# Side chains at the interface of a minibinder and a DUF1330 protein

The target was a DUF1330 domain-containing protein from Rhodobacterales.

Target sequence: MAIKGGSSMSKGYIIAHIDVHNAEKFGQFREMSASVLSEFGGKVLVGNPTAEQREGQMKSLTIVVEFPDVDTARRFYESQGYGEARAVRQQAADTDLMIVEGV

Starting minibinder: SLRIRRLIQETSRELDEEDWILAIIMIAAIRQAVKSGKVPKPAKDPNSPKAQWARAGEIAKTQGEEAAVKWARDYMRARQ

Every structure and every effect on binding described here was predicted from a computer model of the interface, and none was measured.

## The target's P49 loop and the region from V20 to E24

The first mutant carried S12L, in binder helix 1, and its predicted affinity was far higher than that of the starting design. Serine had only grazed target L45, whereas leucine rested against P49 in a target loop. Binder R5 and R31 also settled against that loop, although binder I25 lost target A23. Covering the nonpolar proline ring with a hydrophobic side chain probably explained the gain. S12L was kept, making this mutant the incumbent, the best design so far and the basis for the next comparison.

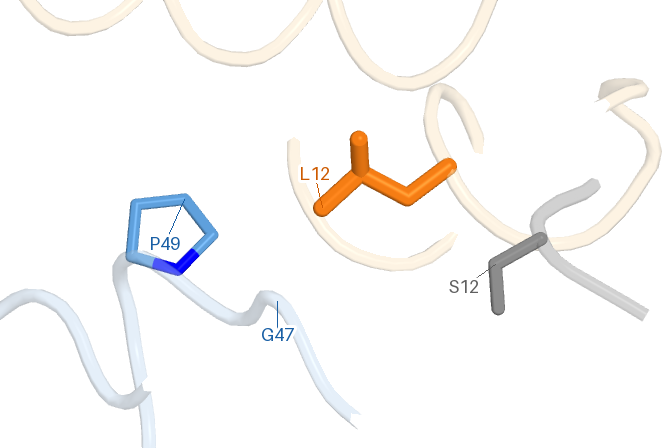
S12L near target G47 and P49, with the old binder laid onto the new pose, the old side chain in gray, the new one in orange and target residues in blue. These views use one predicted model apiece and draw its polar contacts as dashes; only those that persist from model to model count as bonds in the text.

P40R, in a binder loop, was expected to give a much weaker binder. The proline had made only glancing contact with target E24, and the mutant could not be placed reliably on the target. Proline restricts the backbone, so it may have mattered by shaping the loop, but the contacts could not establish this.

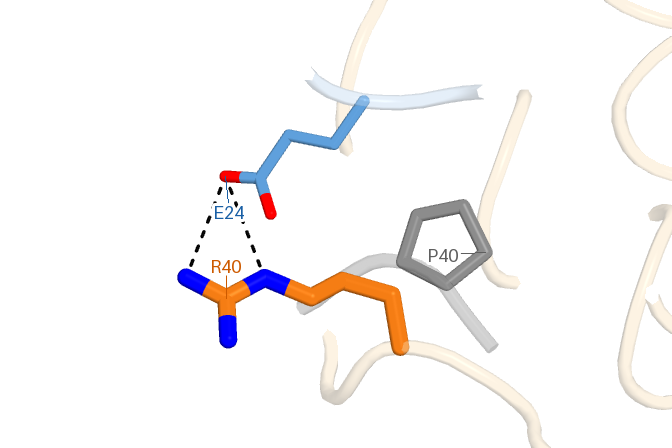
P40R beside target E24.

With A28G, in binder helix 2, predicted affinity was far lower. The alanine methyl group had sat against V20 on a target strand, and with glycine no dependable binding arrangement emerged. Glycine both removes that methyl group and tends to destabilize helices, and either effect could have contributed.

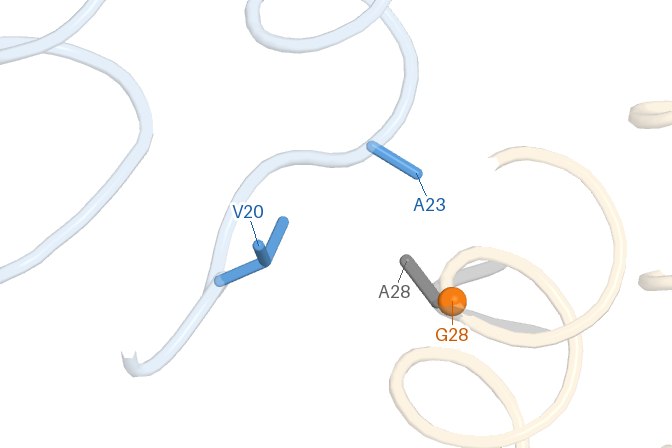
A28G near target V20 and A23, with the mutant laid onto the earlier design's pose.

## The target's F26 helix and the loop at P49 and T50

I21W, also in helix 2, raised predicted affinity. Isoleucine had leaned on target R30; tryptophan kept that contact and reached F26 in the same target helix, while binder I25 regained target A23. The broad indole ring likely suited a surface formed by a phenyl ring and the long arginine side chain. The incumbent now carried S12L and I21W.

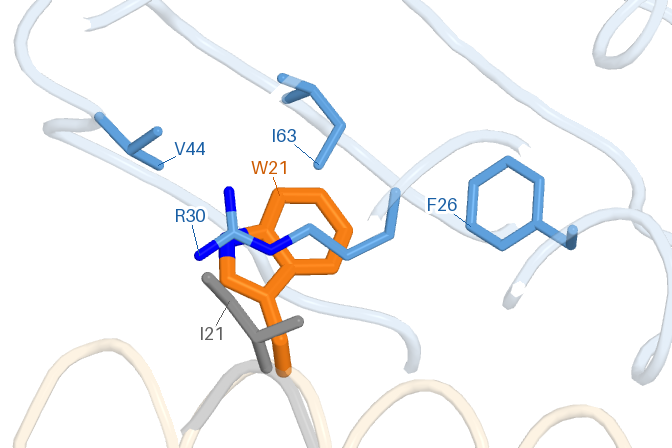
I21W among target F26, R30, V44 and I63.

The R31Q mutant, altered farther along helix 2, was expected to be a weaker binder. Arginine had lain against target P49 and formed a hydrogen bond to its backbone, while glutamine made no lasting contact with the target. Binder I25 also lost target A23, and new contacts from binder W20 and W21 to target L45 and V44, respectively, did not compensate. The shorter reach of glutamine may have cost the loop contacts, though their share in the outcome was uncertain.

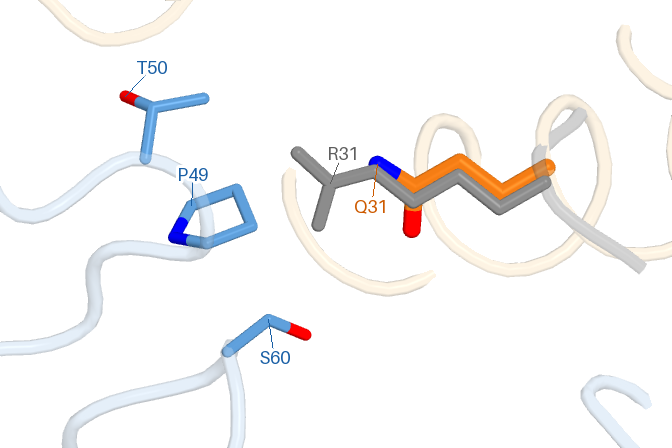
R31Q near target P49, T50 and S60.

R5H, in helix 1, left predicted affinity essentially unchanged. Like arginine, histidine rested on target T50, and it added a hydrogen bond to that residue, while binder I25 lost target A23. A new hydrogen bond often brings little net benefit, because both partners give up bonds to water to form it. The incumbent kept R5.

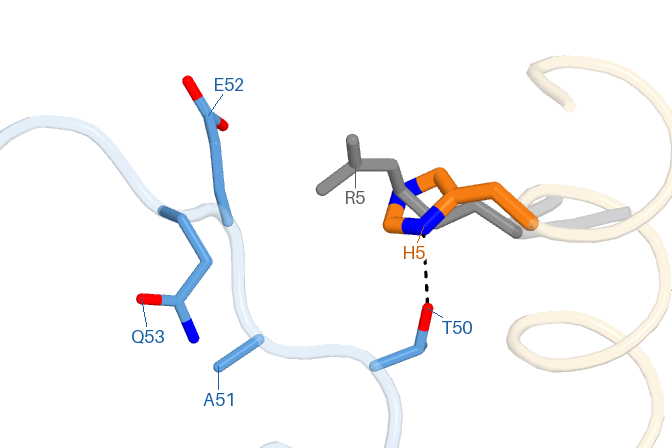
R5H alongside target T50, A51, E52 and Q53.

## Around target V44 and R30

Predicted affinity fell sharply with W20Q in helix 2. Tryptophan had covered the target strand residues V44 and G47, but glutamine found no stable partner, and the binder shifted on the target. Binder L12, W21 and I24 lost target P49, F26 and L61, respectively, although W21 and I25 picked up other contacts. The spread of these changes suggested that a nonpolar side chain at position 20 helped to seat the whole binder.

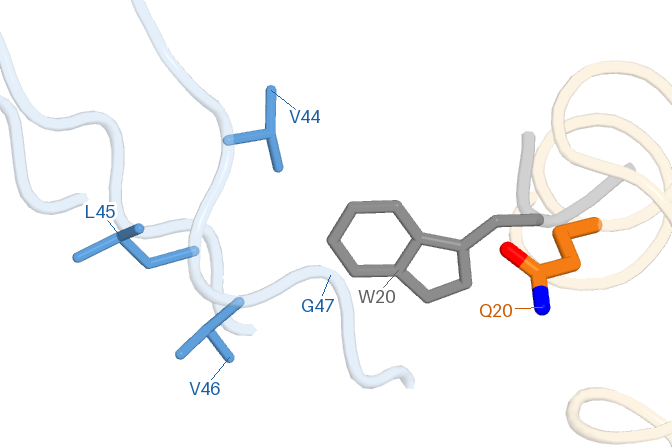
W20Q beside target V44, L45, V46 and G47.

The charge reversal E17R, in helix 2, lowered predicted affinity. Glutamate had formed a salt bridge with target R30, whereas arginine merely brushed target K43 and V44. Binder W21 also lost target F26, while helix 1 gained contacts with target N48 and T50. With the target's positively charged R30 and K43 nearby, an acidic side chain was probably the better match.

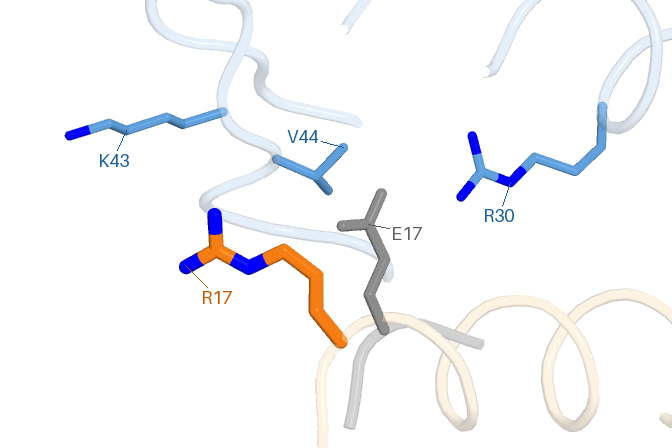
E17R with target R30, K43 and V44.

## Binder positions 31, 58 and 28

R31S, in helix 2, was expected to bind about as well as the incumbent and was not adopted. Serine gave up both the hydrogen bond to the target P49 backbone and the packing against that residue, with nothing in their place. Those contacts therefore appeared dispensable, and their loss alone could not account for the glutamine result.

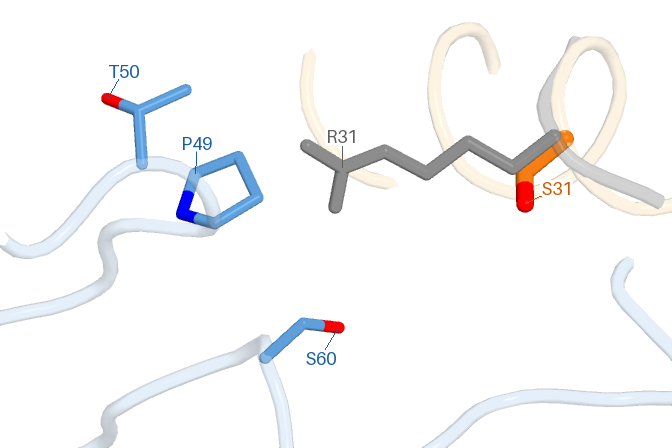
R31S near target P49, T50 and S60.

At the same position, R31L gave a lower predicted affinity. Leucine likewise failed to engage the target, and binder I25 lost target A23, as it had with glutamine. That contact had also disappeared without penalty in R5H, however, so the contacts did not explain why serine was tolerated when leucine and glutamine were not.

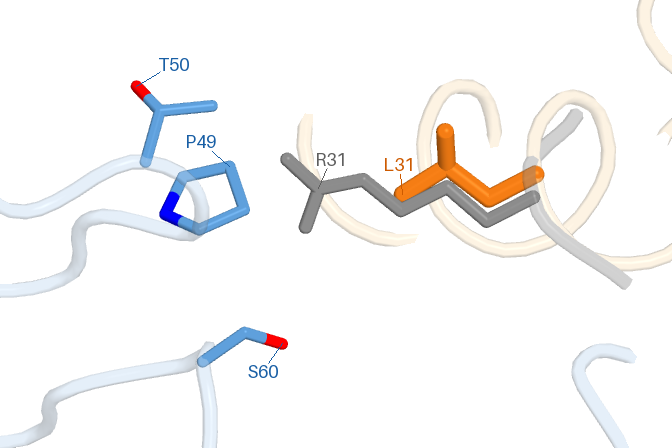
R31L near target P49, T50 and S60.

Reversing a charge in helix 3 with E58R made no appreciable difference to predicted affinity. Neither glutamate nor arginine was in steady contact with the target. The contrast with E17R suggested that a charge mattered according to its immediate neighbors. E58 stayed in place.

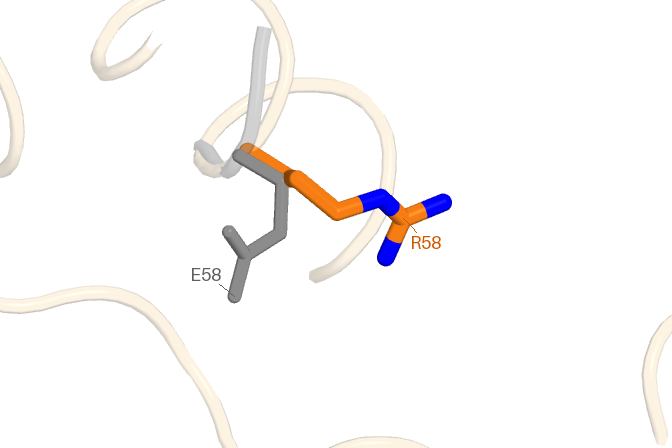
E58R, with no target residue close enough to be drawn.

The A28M mutant, in helix 2, was expected to be neither a stronger nor a weaker binder. Methionine touched target V20 just as alanine had, while binder I25 lost target A23. Taken with A28G, this implied that a helix-friendly side chain reaching V20 was useful and that a methyl group was enough. Alanine was retained.

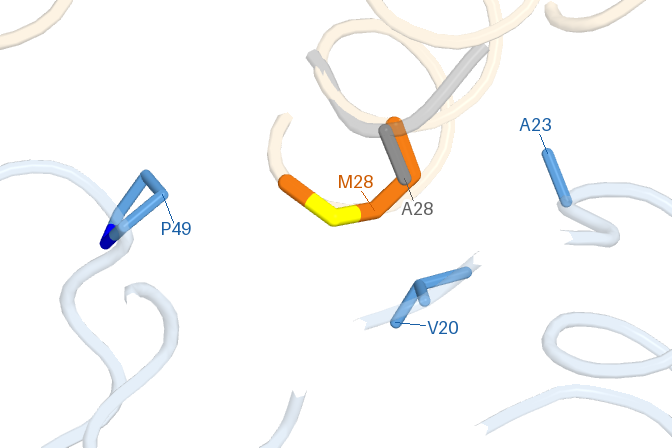
A28M among target V20, A23 and P49.

## The nonpolar faces of binder helices 1 and 2

For W21E, in helix 2, predicted affinity was lower. Glutamate stayed against target R30 and formed a salt bridge with it, but the contact with target F26 vanished, as did the bridge from binder E17 to R30. The mutant thus seemed to have exchanged one salt bridge for another while giving up aromatic packing.

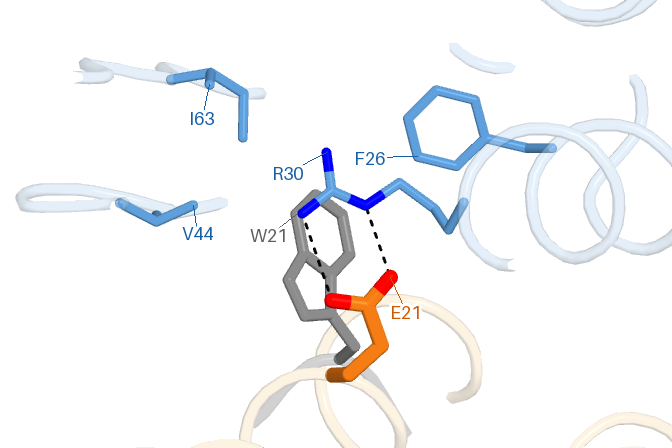
W21E among target F26, R30, V44 and I63.

I8S, in helix 1, was expected to make a far weaker binder. Isoleucine had pressed against target T50, and the small, polar serine kept no consistent contact. Binder L12 and R31 both came away from target P49, although binder W21 gained target I63. The bulk of I8 probably helped its neighbors sit against the target loop.

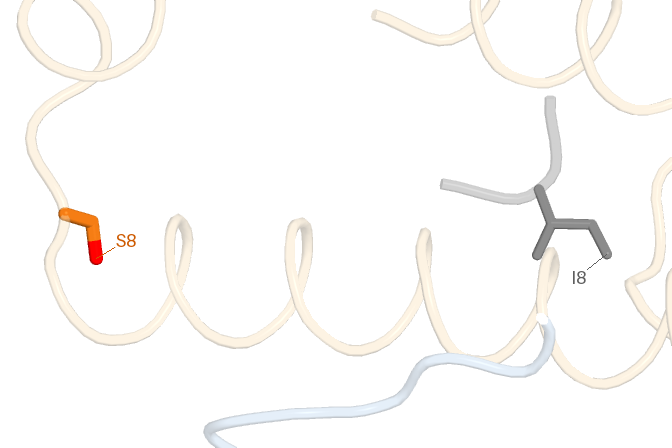
I8S, with the old binder laid onto the new pose and no target residue close enough to be drawn.

Exchanging one isomer for another with I25L, in helix 2, lowered predicted affinity greatly. Isoleucine had fitted against A23, G27 and R30 along the target helix. Leucine kept only G27 of these and met target F26, which binder W21 no longer reached. The backbone hydrogen bond between binder K41 and target E24 was also lost. Leucine branches one carbon farther from the backbone, and that shape may have fitted poorly where a target glycine allowed a close approach.

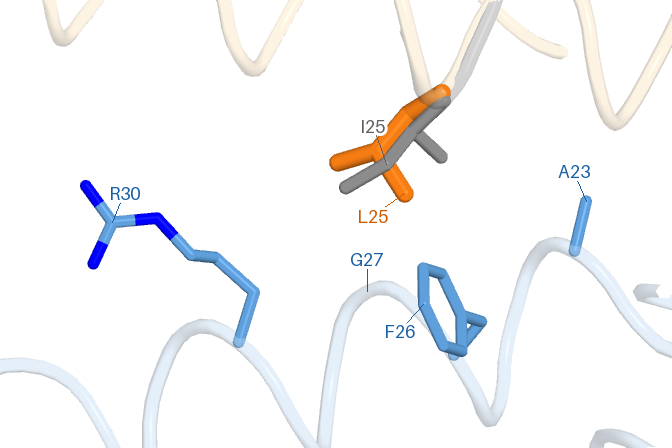
I25L facing target A23, F26, G27 and R30.

The W20I mutant, in helix 2, was expected to be a stronger binder. Isoleucine kept the contact with target G47 and relinquished target V44, which binder E17 and W21 now touched. Binder L12 gained target N48, while binder I25 lost target A23. The smaller side chain plausibly let its neighbors settle closer while, unlike glutamine, preserving a nonpolar contact with the strand. W20I joined S12L and I21W in the incumbent.

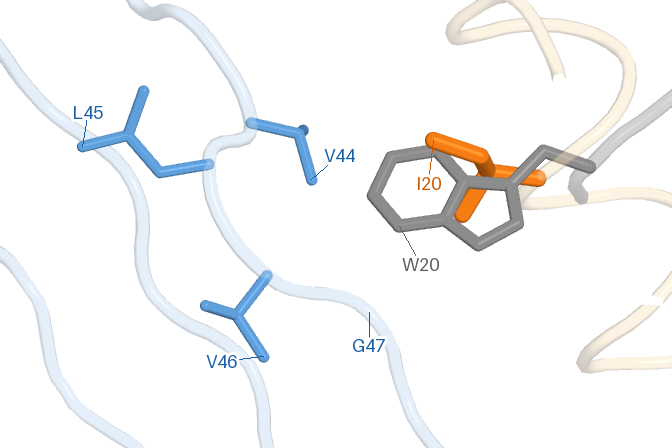
W20I beside target V44, L45, V46 and G47.

## Target G27, T50 and F26

Against this incumbent, I25R in helix 2 had a much lower predicted affinity. Isoleucine had contacted target G27 and R30, whereas arginine lay against F26 and G27. Binder W21 lost target V44, and binder K41 lost both its hydrogen bond and its packing with target E24. A positive charge near target R30 may have added a penalty, but the resemblance to I25L pointed to shape as the shared problem.

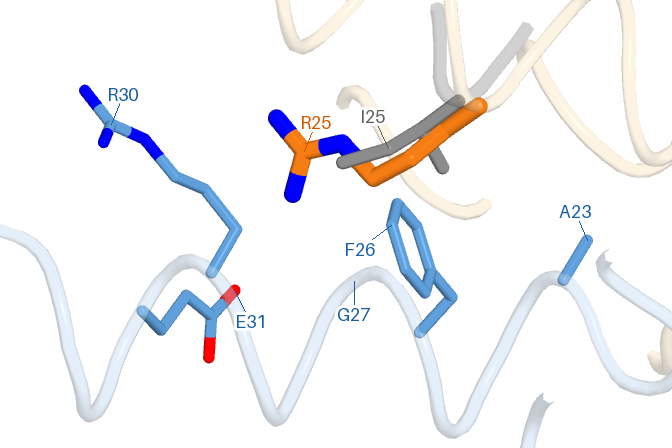
I25R facing target A23, F26, G27, R30 and E31.

Predicted affinity held about level with R5E in helix 1. Arginine had rested on target T50, and glutamate scarcely reached it. Since histidine had also made little difference, neither the charge nor the contact at this position appeared to contribute much. The substitution was not carried forward.

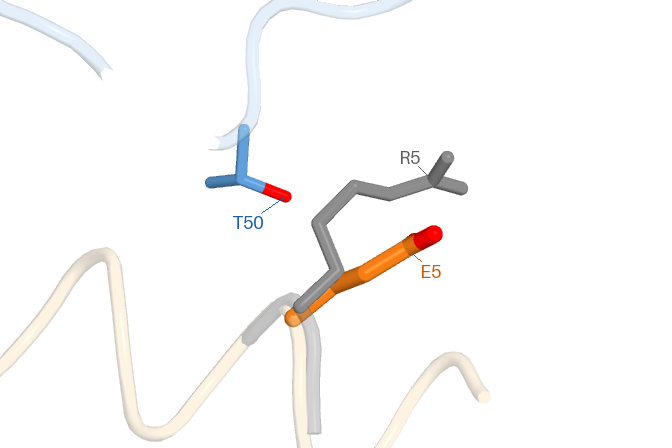
R5E beside target T50.

W21L, in helix 2, was expected to yield a much weaker binder. In the incumbent, tryptophan spanned F26 and R30 on the target helix and V44 and I63 on its strands. Leucine reached only R30. The salt bridges from binder E17 to target R30 and from binder K50 to target E31 also broke, while binder Q9 gained target T50. Hydrophobic character alone seemed insufficient, consistent with the earlier advantage of tryptophan over isoleucine.

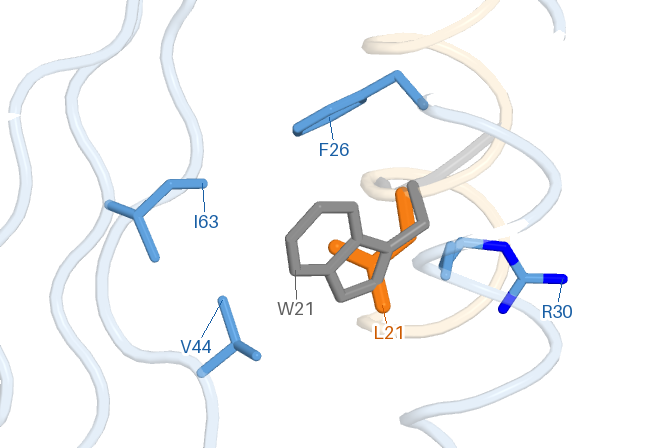
W21L among target F26, R30, V44 and I63.

## The interface as a whole

The best design overall combined S12L, W20I and I21W, and its predicted affinity was far higher than that of the starting design.

Final sequence: SLRIRRLIQETLRELDEEDIWLAIIMIAAIRQAVKSGKVPKPAKDPNSPKAQWARAGEIAKTQGEEAAVKWARDYMRARQ

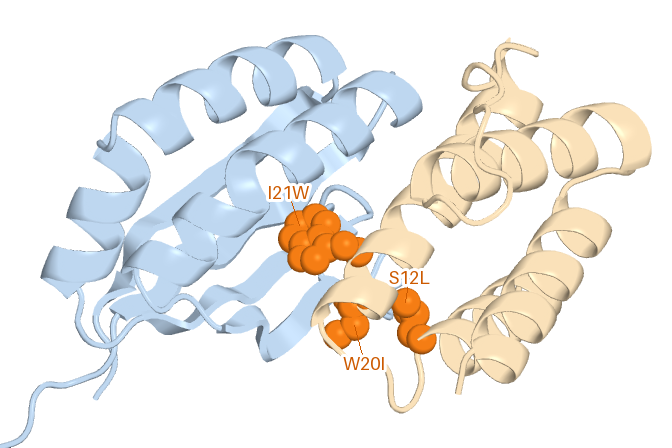
The final complex, with the target in pale blue, the binder in pale orange and the side chains that differ from the start as orange spheres.

The predictions favored a binder that laid a closely fitted nonpolar face of helix 2 across the target's helix and strands. Of the residues tried, position 21 did best with a broad tryptophan reaching target F26, R30, V44 and I63. Position 20 did best with a compact isoleucine over target G47, and position 25 with isoleucine against target G27. Alanine sufficed at position 28, opposite target V20. On helix 1, the hydrophobic I8 and L12 were preferred to serine for covering target N48, P49 and T50.

Around this core, the predictions favored an acidic residue at binder position 17, paired with target R30, and proline at loop position 40. Arginine and serine were comparable at position 31, and positions 5 and 58 tolerated charge reversal. The choices to avoid were the polar replacements tried at positions 8, 20 and 21, leucine at 21 or 25, arginine at 17, 25 or 40, glycine at 28, and glutamine or leucine at 31. Within the modelled core, the size and shape of a side chain mattered even when the alternatives were all hydrophobic.